Designing a minibinder against an AraC/XylS-type domain

The surface that the binder covered was mostly helical, with aromatic and aliphatic side chains bordered by arginines. It belonged to the HTH AraC/XylS-type domain-containing protein of Halomonas sulfidaeris. The binder, a 63-residue minibinder, laid its first helix along this surface and made further contacts through its second.

Target sequence: MIRRYAASLPSNADGWLAGLRDPAVGRALRLLHRDCARHWTVAELAREAGMSRTILSERFTALLGIPPMSYLTSWRMQRAASLLSAGTATLAQITDEIGYESEASFSRAFKRMTGLSPAHWRQSARHR

Starting binder sequence: DLEIIKEMFANLIFMLKSELREILKNSKNGKKNRKEIREIFKSMKSVKRIFKKEIKKMEKEQQ

Computed backbone of the complex, before any changes:
Amino acid sequence: MIRRYAASLPSNADGWLAGLRDPAVGRALRLLHRDCARHWTVAELAREAGMSRTILSERFTALLGIPPMSYLTSWRMQRAASLLSAGTATLAQITDEIGYESEASFSRAFKRMTGLSPAHWRQSARHR
Amino acid sequence: DLEIIKEMFANLIFMLKSELREILKNSKNGKKNRKEIREIFKSMKSVKRIFKKEIKKMEKEQQ
């Protein structure tokens, strides 16, 4: 699987890091990280990053081991986990901030990714 | 962009931890699960090693 490609990175580290210096891939990463709430499509991301859709998918997957939209989903869940741990945002606020249409779909994706419901995750953080 | 790189590496570790959780949830069997678990830990180790090298390199270039 593509994450096993990441496991082989020690033997190919210079080539891997050179991909990070690709300005268009770097721009795509910046867009996803700074505007994760936007309802991105691969076509829109590619256009804004200055690449064709095919080239973006190929280069992004080659570099990071997963497609851009899967990477975005993971980043959204990581941001949600941080907001939940901070303890101040409501589920509705978090849902809006990460670009999910409903609390239900957010909660399902979060539990699938982390193994805990958002409420359980927040409760777990309080014991730290 | 140092902050984006830090966030990217954190996200990669987050994804690998998610994969580990799925393997542990879906299987309690012996040999096959241990190989997959080992591969994920190896991947996390590799990502952390590369991250440390890249961060040190970028910090040097800023000076």
């Amino acid at each position: 699987m593509i994450r096993r490609y990441a496991a082989s990175l020690p033997s190919n580290a210079d080539g891997w890091l050179a991909g990070l210096r690709d300005p268009a891939v770097g721009r795509a990463l910046r867009l996803l990280h700074r505007d994760c709430a936007r309802h991105w499509t691969v076509a829109e991301l590619a256009r804004e990053a200055g690449m064709s859709r095919t080239i973006l998918s190929e280069r992004f997957t080659a570099l990071l081991g997963i497609p851009p939209m899967s990477y975005l989903t993971s980043w959204r869940m990581q941001r949600a986990a941080s907001l939940l741990s901070a303890g101040t945002a409501t589920l509705a606020q978090i849902t809006d901030e990460i670009g999910y249409e409903s609390e239900a779909s957010f909660s399902r994706a979060f539990k699938r990714m982390t193994g805990l419901s958002p409420a359980h995750w927040r409760q777990s953080a309080r014991h730290r | 962009d140092l902050e984006i790189i830090k966030e990217m590496f954190a996200n990669l570790i987050f994804m690998l931890k998610s994969e580990l959780r799925e393997i542990l949830k879906n299987s309690k069997n012996g040999k096959k699960n241990r190989k997959e678990i080992r591969e994920i830990f190896k991947s996390m180790k590799s990502v952390k090693r590369i991250f440390k090298k890249e961060i040190k390199k970028m910090e040097k270039e800023q000076q």

All structures and all changes in binding came from computation, and none was checked by measurement. Swaps always refer to the binder, and each design was built on the best design so far, initially the starting sequence.

As a variant of the starting design, A10E+N11G was predicted to be a weaker binder. The binder's Asn11 had nestled against the target's Tyr71, Ser74 and Trp75 and hydrogen-bonded there, whereas glycine kept only a backbone bond to the target's Gln78. Binder position 10 skimmed that glutamine before and after. Losing the side chain at 11 was the likelier cause, especially as glycine also tends to destabilize helices.

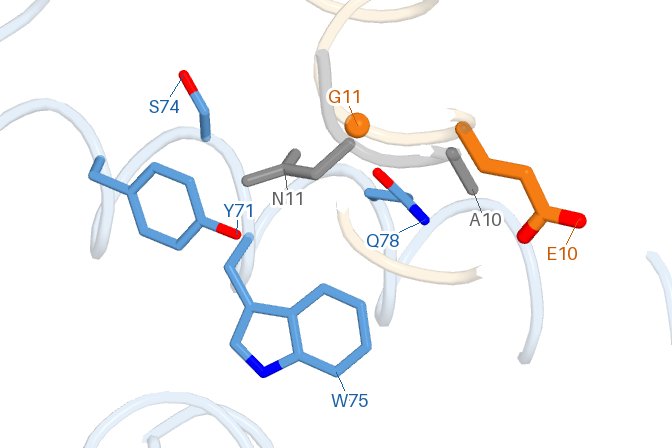
A10E+N11G near the target's Tyr71, Ser74, Trp75 and Gln78, with old side chains gray, new ones orange and target residues blue. In every panel, a dashed line is a polar contact in that particular model; the discussion ignores those that don't recur across predictions.

Against the best design so far, E7M+F14N lost heavily on predicted affinity, and the complex could not be modelled reliably. The binder's Glu7 had formed a hydrogen bond to the target's His33 and a salt bridge to its Arg34. The binder's Phe14 had sat among the target's Met77, Gln78, Met113 and Thr114, a partly greasy pocket that a small amide would probably fill poorly. Either loss could have contributed.

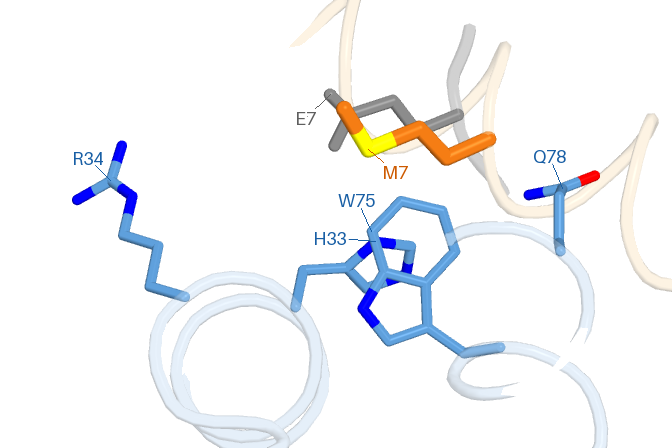
E7M beside the target's His33, Arg34, Trp75 and Gln78.

The N11L+R49W change seemed to do nothing to predicted binding. The binder's Leu11 gave up asparagine's hydrogen bonds but lay against the target's Tyr71, Ser74, Trp75 and Gln78, suggesting that nonpolar contact could stand in for them. At binder position 49, arginine had only brushed the target's Pro10, and tryptophan found no lasting partner.

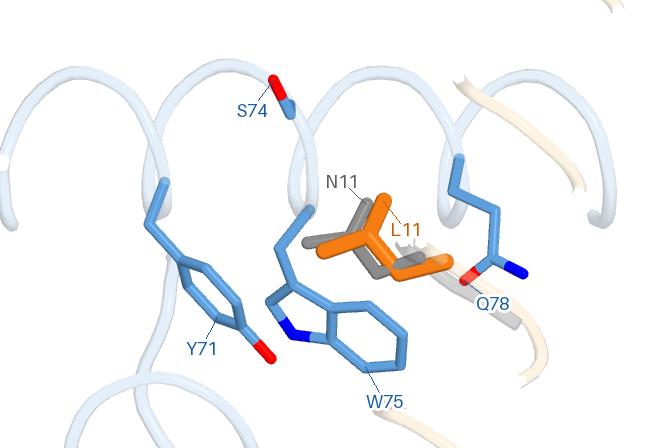
N11L among the target's Tyr71, Ser74, Trp75 and Gln78.

I5V+S46V left computed binding essentially unchanged. The binder's Ile5 had just reached the target's Leu20, and the shorter valine fell out of contact. On the second helix, valine at 46 met the target's Pro10 more lightly than serine had. Both contacts looked peripheral.

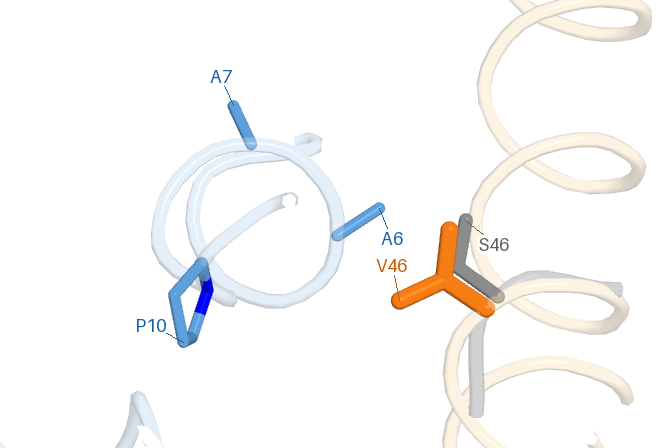
S46V near the target's Ala6, Ala7 and Pro10.

The thing to know about E7T+E39W was that it left the predicted interaction about as strong as before. The binder's Thr7 still touched the target's His33 and Trp75, without glutamate's hydrogen bond or salt bridge. The binder's Trp39 reached the target's Ala6, Ala7 and Pro10, where glutamate had made no stable contact, and the binder shifted. A gain may have offset a loss, or neither mattered much.

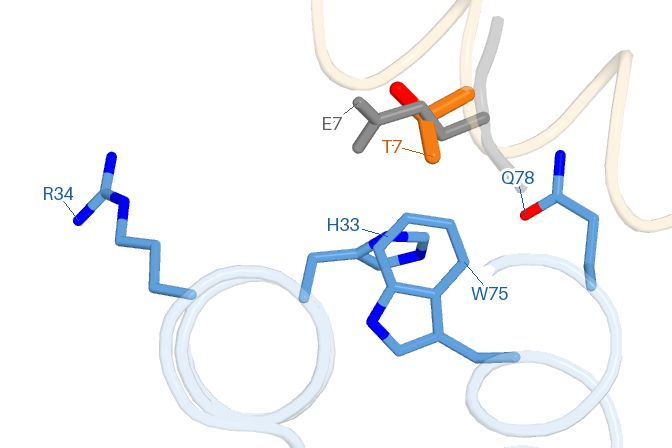
E7T beside the target's His33, Arg34, Trp75 and Gln78.

E7H+S43W made a weaker predicted binder than the best design so far. Histidine at binder position 7 made the same contacts as threonine had. At 43, serine against the target's Ala7 gave way to tryptophan against its Leu9. The binder moved, and its Phe9 left the target's Trp16. The bulky indole may have displaced it, though the swaps were not tested separately.

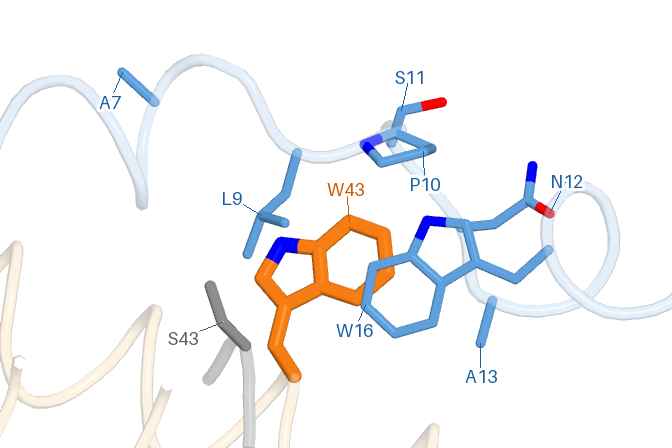
S43W near the target's Ala7, Leu9, Pro10, Ala13 and Trp16.

Against the best design so far, I5Y+F14S lost on computed affinity. The binder's Tyr5 made fuller contact with the target's Leu20 than isoleucine had. Serine at 14, however, only grazed the target's Gln78, and the ring's contacts with Met77, Met113 and Thr114 vanished. The vacated pocket probably outweighed anything tyrosine added.

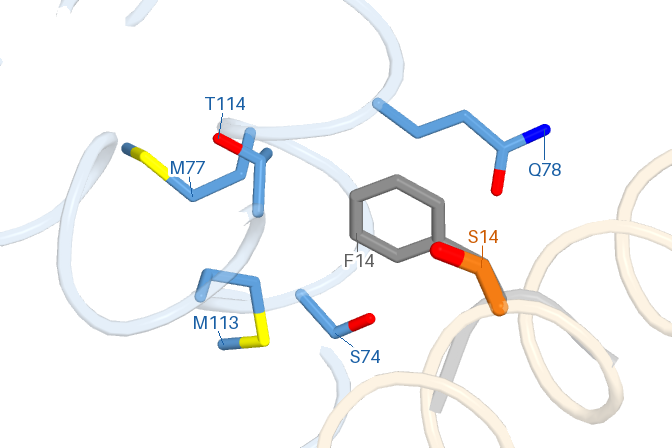
F14S facing the target's Ser74, Met77, Gln78, Met113 and Thr114.

The I4A+R49K change seemed to make no difference to predicted binding. The binder's Ile4 had rested against the target's Arg30, His33 and Arg34, while alanine scarcely reached Arg30 and His33. Lysine at 49 lost arginine's faint touch on the target's Pro10. Isoleucine's bulk apparently contributed little here.

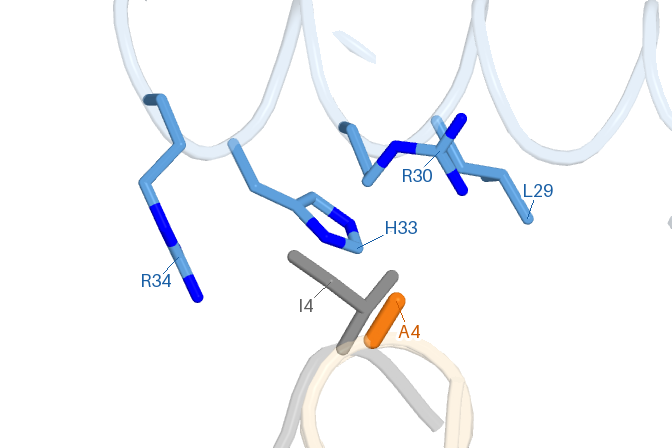
I4A near the target's Leu29, Arg30, His33 and Arg34.

E3W+M15Q weakened predicted binding. Tryptophan at binder position 3 covered the target's Arg30, His33 and Arg34, where glutamate had been marginal, but the binder's Glu7 lost its salt bridge. Glutamine at 15 kept the target's Ser74 and picked up its Ile2, while losing methionine's contacts with Ile66 and Tyr71. A polar amide plausibly suited that hydrophobic spot less well, although the tryptophan could have shared the blame.

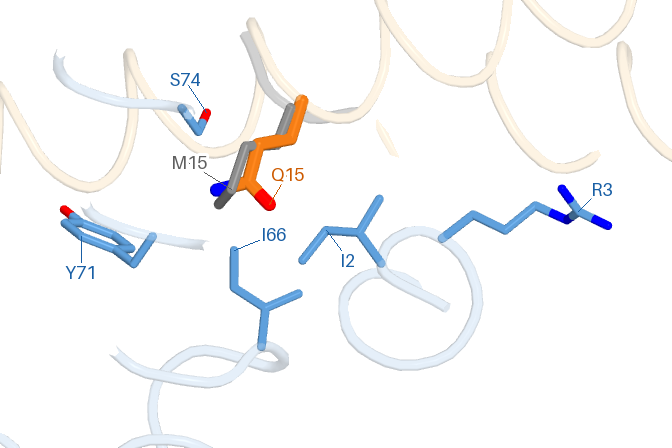
M15Q among the target's Ile2, Arg3, Ile66, Tyr71 and Ser74.

The thing to know about I4V+F14D was that it greatly weakened the predicted interaction. No dependable binding position emerged, so the new contacts were unknown. Since even alanine had been tolerated at binder position 4, suspicion fell on Asp14, which offered a short, charged side chain to the target's methionine-lined pocket.

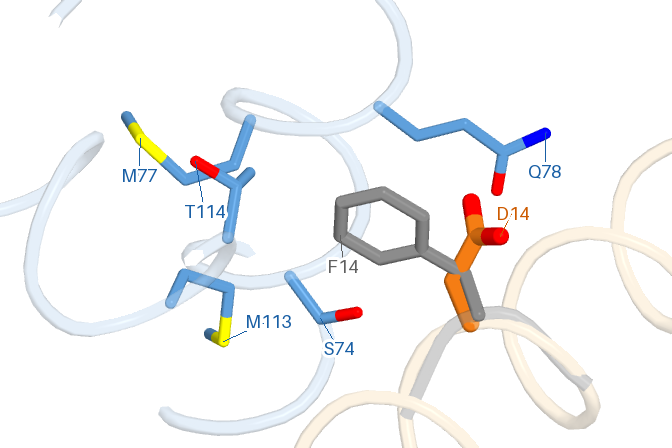
F14D laid onto the earlier design's pose, by the target's Ser74, Met77, Gln78, Met113 and Thr114.

As a variant of the best design so far, I4Q+E7V was expected to bind more weakly. The binder's Gln4 gained a hydrogen bond to the target's His33 but lost contact with its Arg34. The binder's Val7 stayed against the target's His33 and Trp75 without glutamate's polar bonds. Threonine had shed those bonds in a design that held level, so their loss did not clearly explain the result.

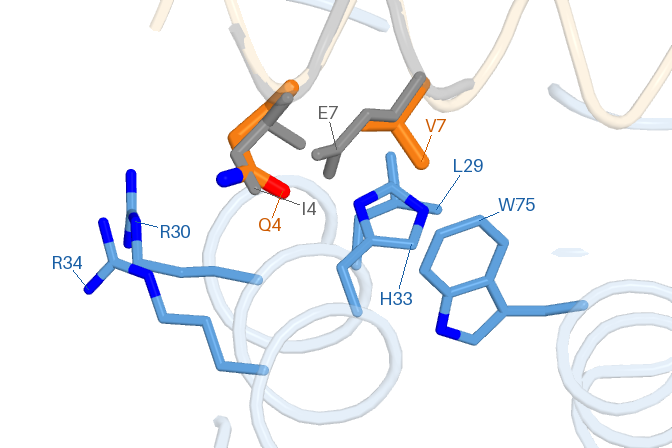
I4Q+E7V near the target's Leu29, Arg30, His33, Arg34 and Trp75.

F14R+R49E lost by a wide margin on predicted affinity, and the binder's placement became uncertain. Binder position 49 had already accepted tryptophan and lysine, though never an acid. The stronger suspect was Arg14, which had length to spare but brought a charge where phenylalanine had met the target's Met77 and Met113.

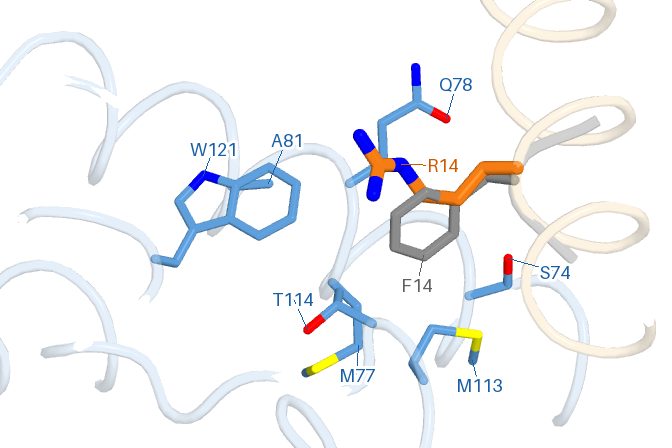
F14R by the target's Ser74, Met77, Gln78, Ala81, Met113, Thr114 and Trp121.

The I4V+E7R change seemed to leave computed affinity where it was. The binder's Val4 kept the target's Arg30 and traded His33 and Arg34 for Leu29. The binder's Arg7 leaned on the target's His33 and Trp75. Tolerating this charge reversal suggested that the salt bridge was dispensable, and tolerating valine pointed further to aspartate as the problem in I4V+F14D.

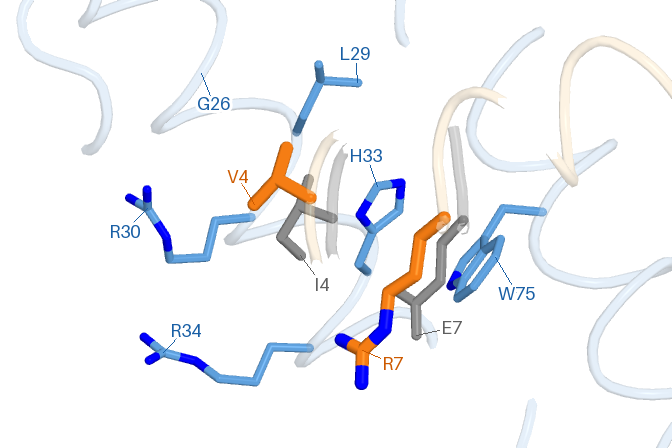
I4V+E7R near the target's Leu29, Arg30, His33, Arg34 and Trp75.

I4E+I50F weakened modelled binding. The binder's Glu4 touched the target's Arg30 and hydrogen-bonded to its His33, much as glutamine had. Phenylalanine at 50 met the same target residues as isoleucine, Leu9, Ala13 and Trp16, while the binder's Phe9 lost touch with that tryptophan. A polar residue at 4 or crowding at 50 might have been responsible.

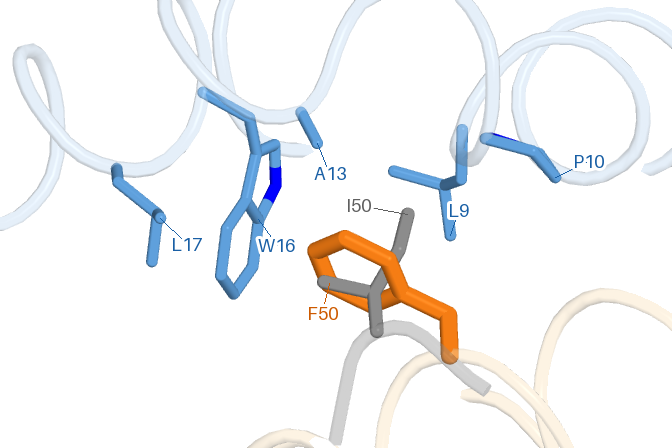
I50F against the target's Leu9, Pro10, Ala13, Trp16 and Leu17.

The thing to know about I4L+L12A was that it greatly strengthened the predicted interaction, and it became the best design so far. The binder's Leu4 reached the target's Leu20 in place of Arg34, keeping Arg30 and His33. The binder's Ala12 retained the target's Trp16 but gave up its Leu64. The binder shifted, bringing its Met15 and Phe51 onto that tryptophan, and Phe51 onto the target's Leu17 too, while its Phe9 contact and Glu7 salt bridge disappeared. A smaller residue at 12 may have let both helices settle around the indole, but neither swap could be credited alone.

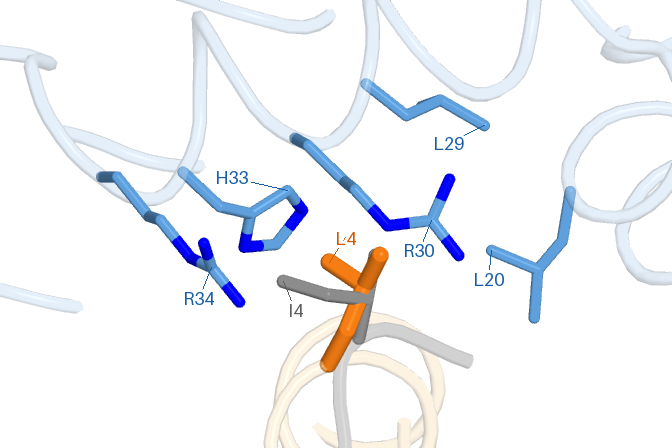
I4L among the target's Leu20, Leu29, Arg30, His33 and Arg34.

As a variant of this new best design, F14D+E22K was a far weaker predicted binder. The binder's Asp14 made only glancing contact with the target's Gln78, abandoning the rest of phenylalanine's pocket. Lysine at 22 lost merely a faint contact with the target's Arg3. The missing ring again looked like the main cause.

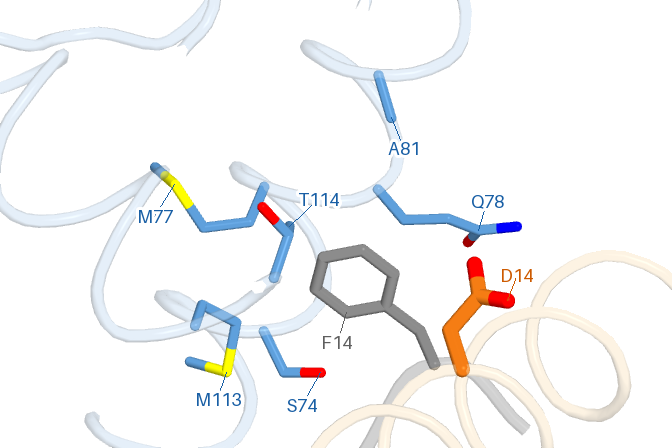
F14D facing the target's Ser74, Met77, Gln78, Ala81, Met113 and Thr114.

Against the best design so far, M8Y+N11S lost on predicted affinity. The binder's Tyr8 kept methionine's contacts with the target's Trp16, Leu20 and Leu29, added Leu64 and Tyr71, and hydrogen-bonded to the Trp16 backbone. Serine at 11 touched the target's Tyr71 but lost asparagine's bonds to Ser74 and Trp75. The binder's Met15 and Phe51 also came away from the target's Trp16. Tyrosine may have disturbed that arrangement, or serine may have been too small.

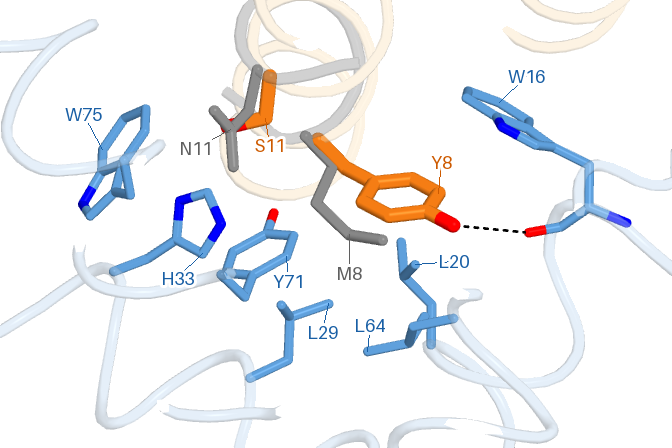
M8Y+N11S near the target's Trp16, Leu20, Leu29, Leu64, Tyr71 and Trp75.

The N11L+S18N change seemed to help predicted binding, and both swaps were carried forward. The binder's Leu11 exchanged hydrogen bonds for broader contact, spanning the target's Trp16, Tyr71, Ser74, Trp75 and Gln78. Asparagine at 18 lost serine's bond to the target's Met113 backbone and rested on its Thr114. The binder's Phe14 moved off Met113 and onto the target's Ala81 and Trp121. Leucine at 11 had appeared in a neutral design earlier, so the gain may have depended on the shifted binder or on its Asn18.

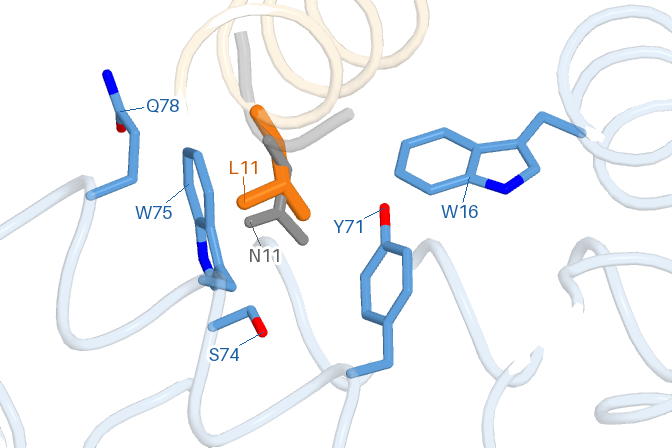
N11L among the target's Trp16, Tyr71, Ser74, Trp75 and Gln78.

The best design overall was I4L+N11L+L12A+S18N, predicted to bind far more strongly than the start, with a confidently modelled interface.

Final binder sequence: DLELIKEMFALAIFMLKNELREILKNSKNGKKNRKEIREIFKSMKSVKRIFKKEIKKMEKEQQ

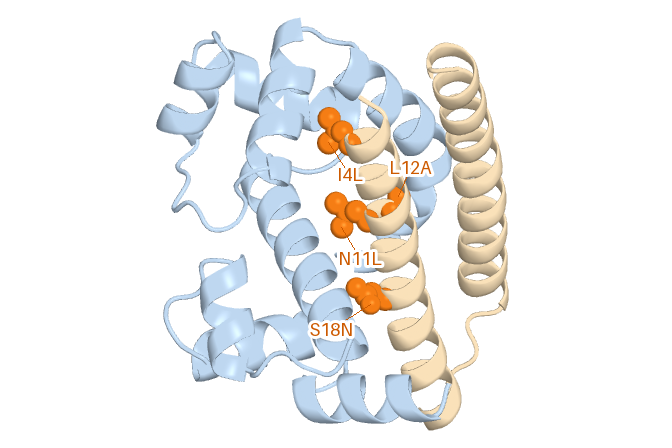
The whole final complex, target pale blue and binder pale orange, with side chains that differ from the start as orange spheres.

The predictions favored a largely hydrophobic face on the binder's first helix. The clearest case was Phe14, set among the target's Met77, Gln78, Ala81, Thr114 and Trp121. Every design with a polar or charged replacement there fared worse, usually much worse. Binder position 11 did well with leucine against the target's Tyr71 and Trp75, accepted asparagine, and fared worse in designs carrying glycine or serine.

Around the target's Trp16, the favored arrangement combined the binder's Met8, small Ala12 and Met15 with Phe51 from the second helix, and had Leu4 reaching the target's Leu20. Binder positions 7 and 49 were more forgiving, and the salt bridge to the target's Arg34 appeared unnecessary. With less certainty, because swaps came in pairs, the predictions argued against polar residues at binder positions 4 and 15 and against large aromatics at 8, 43 and 50.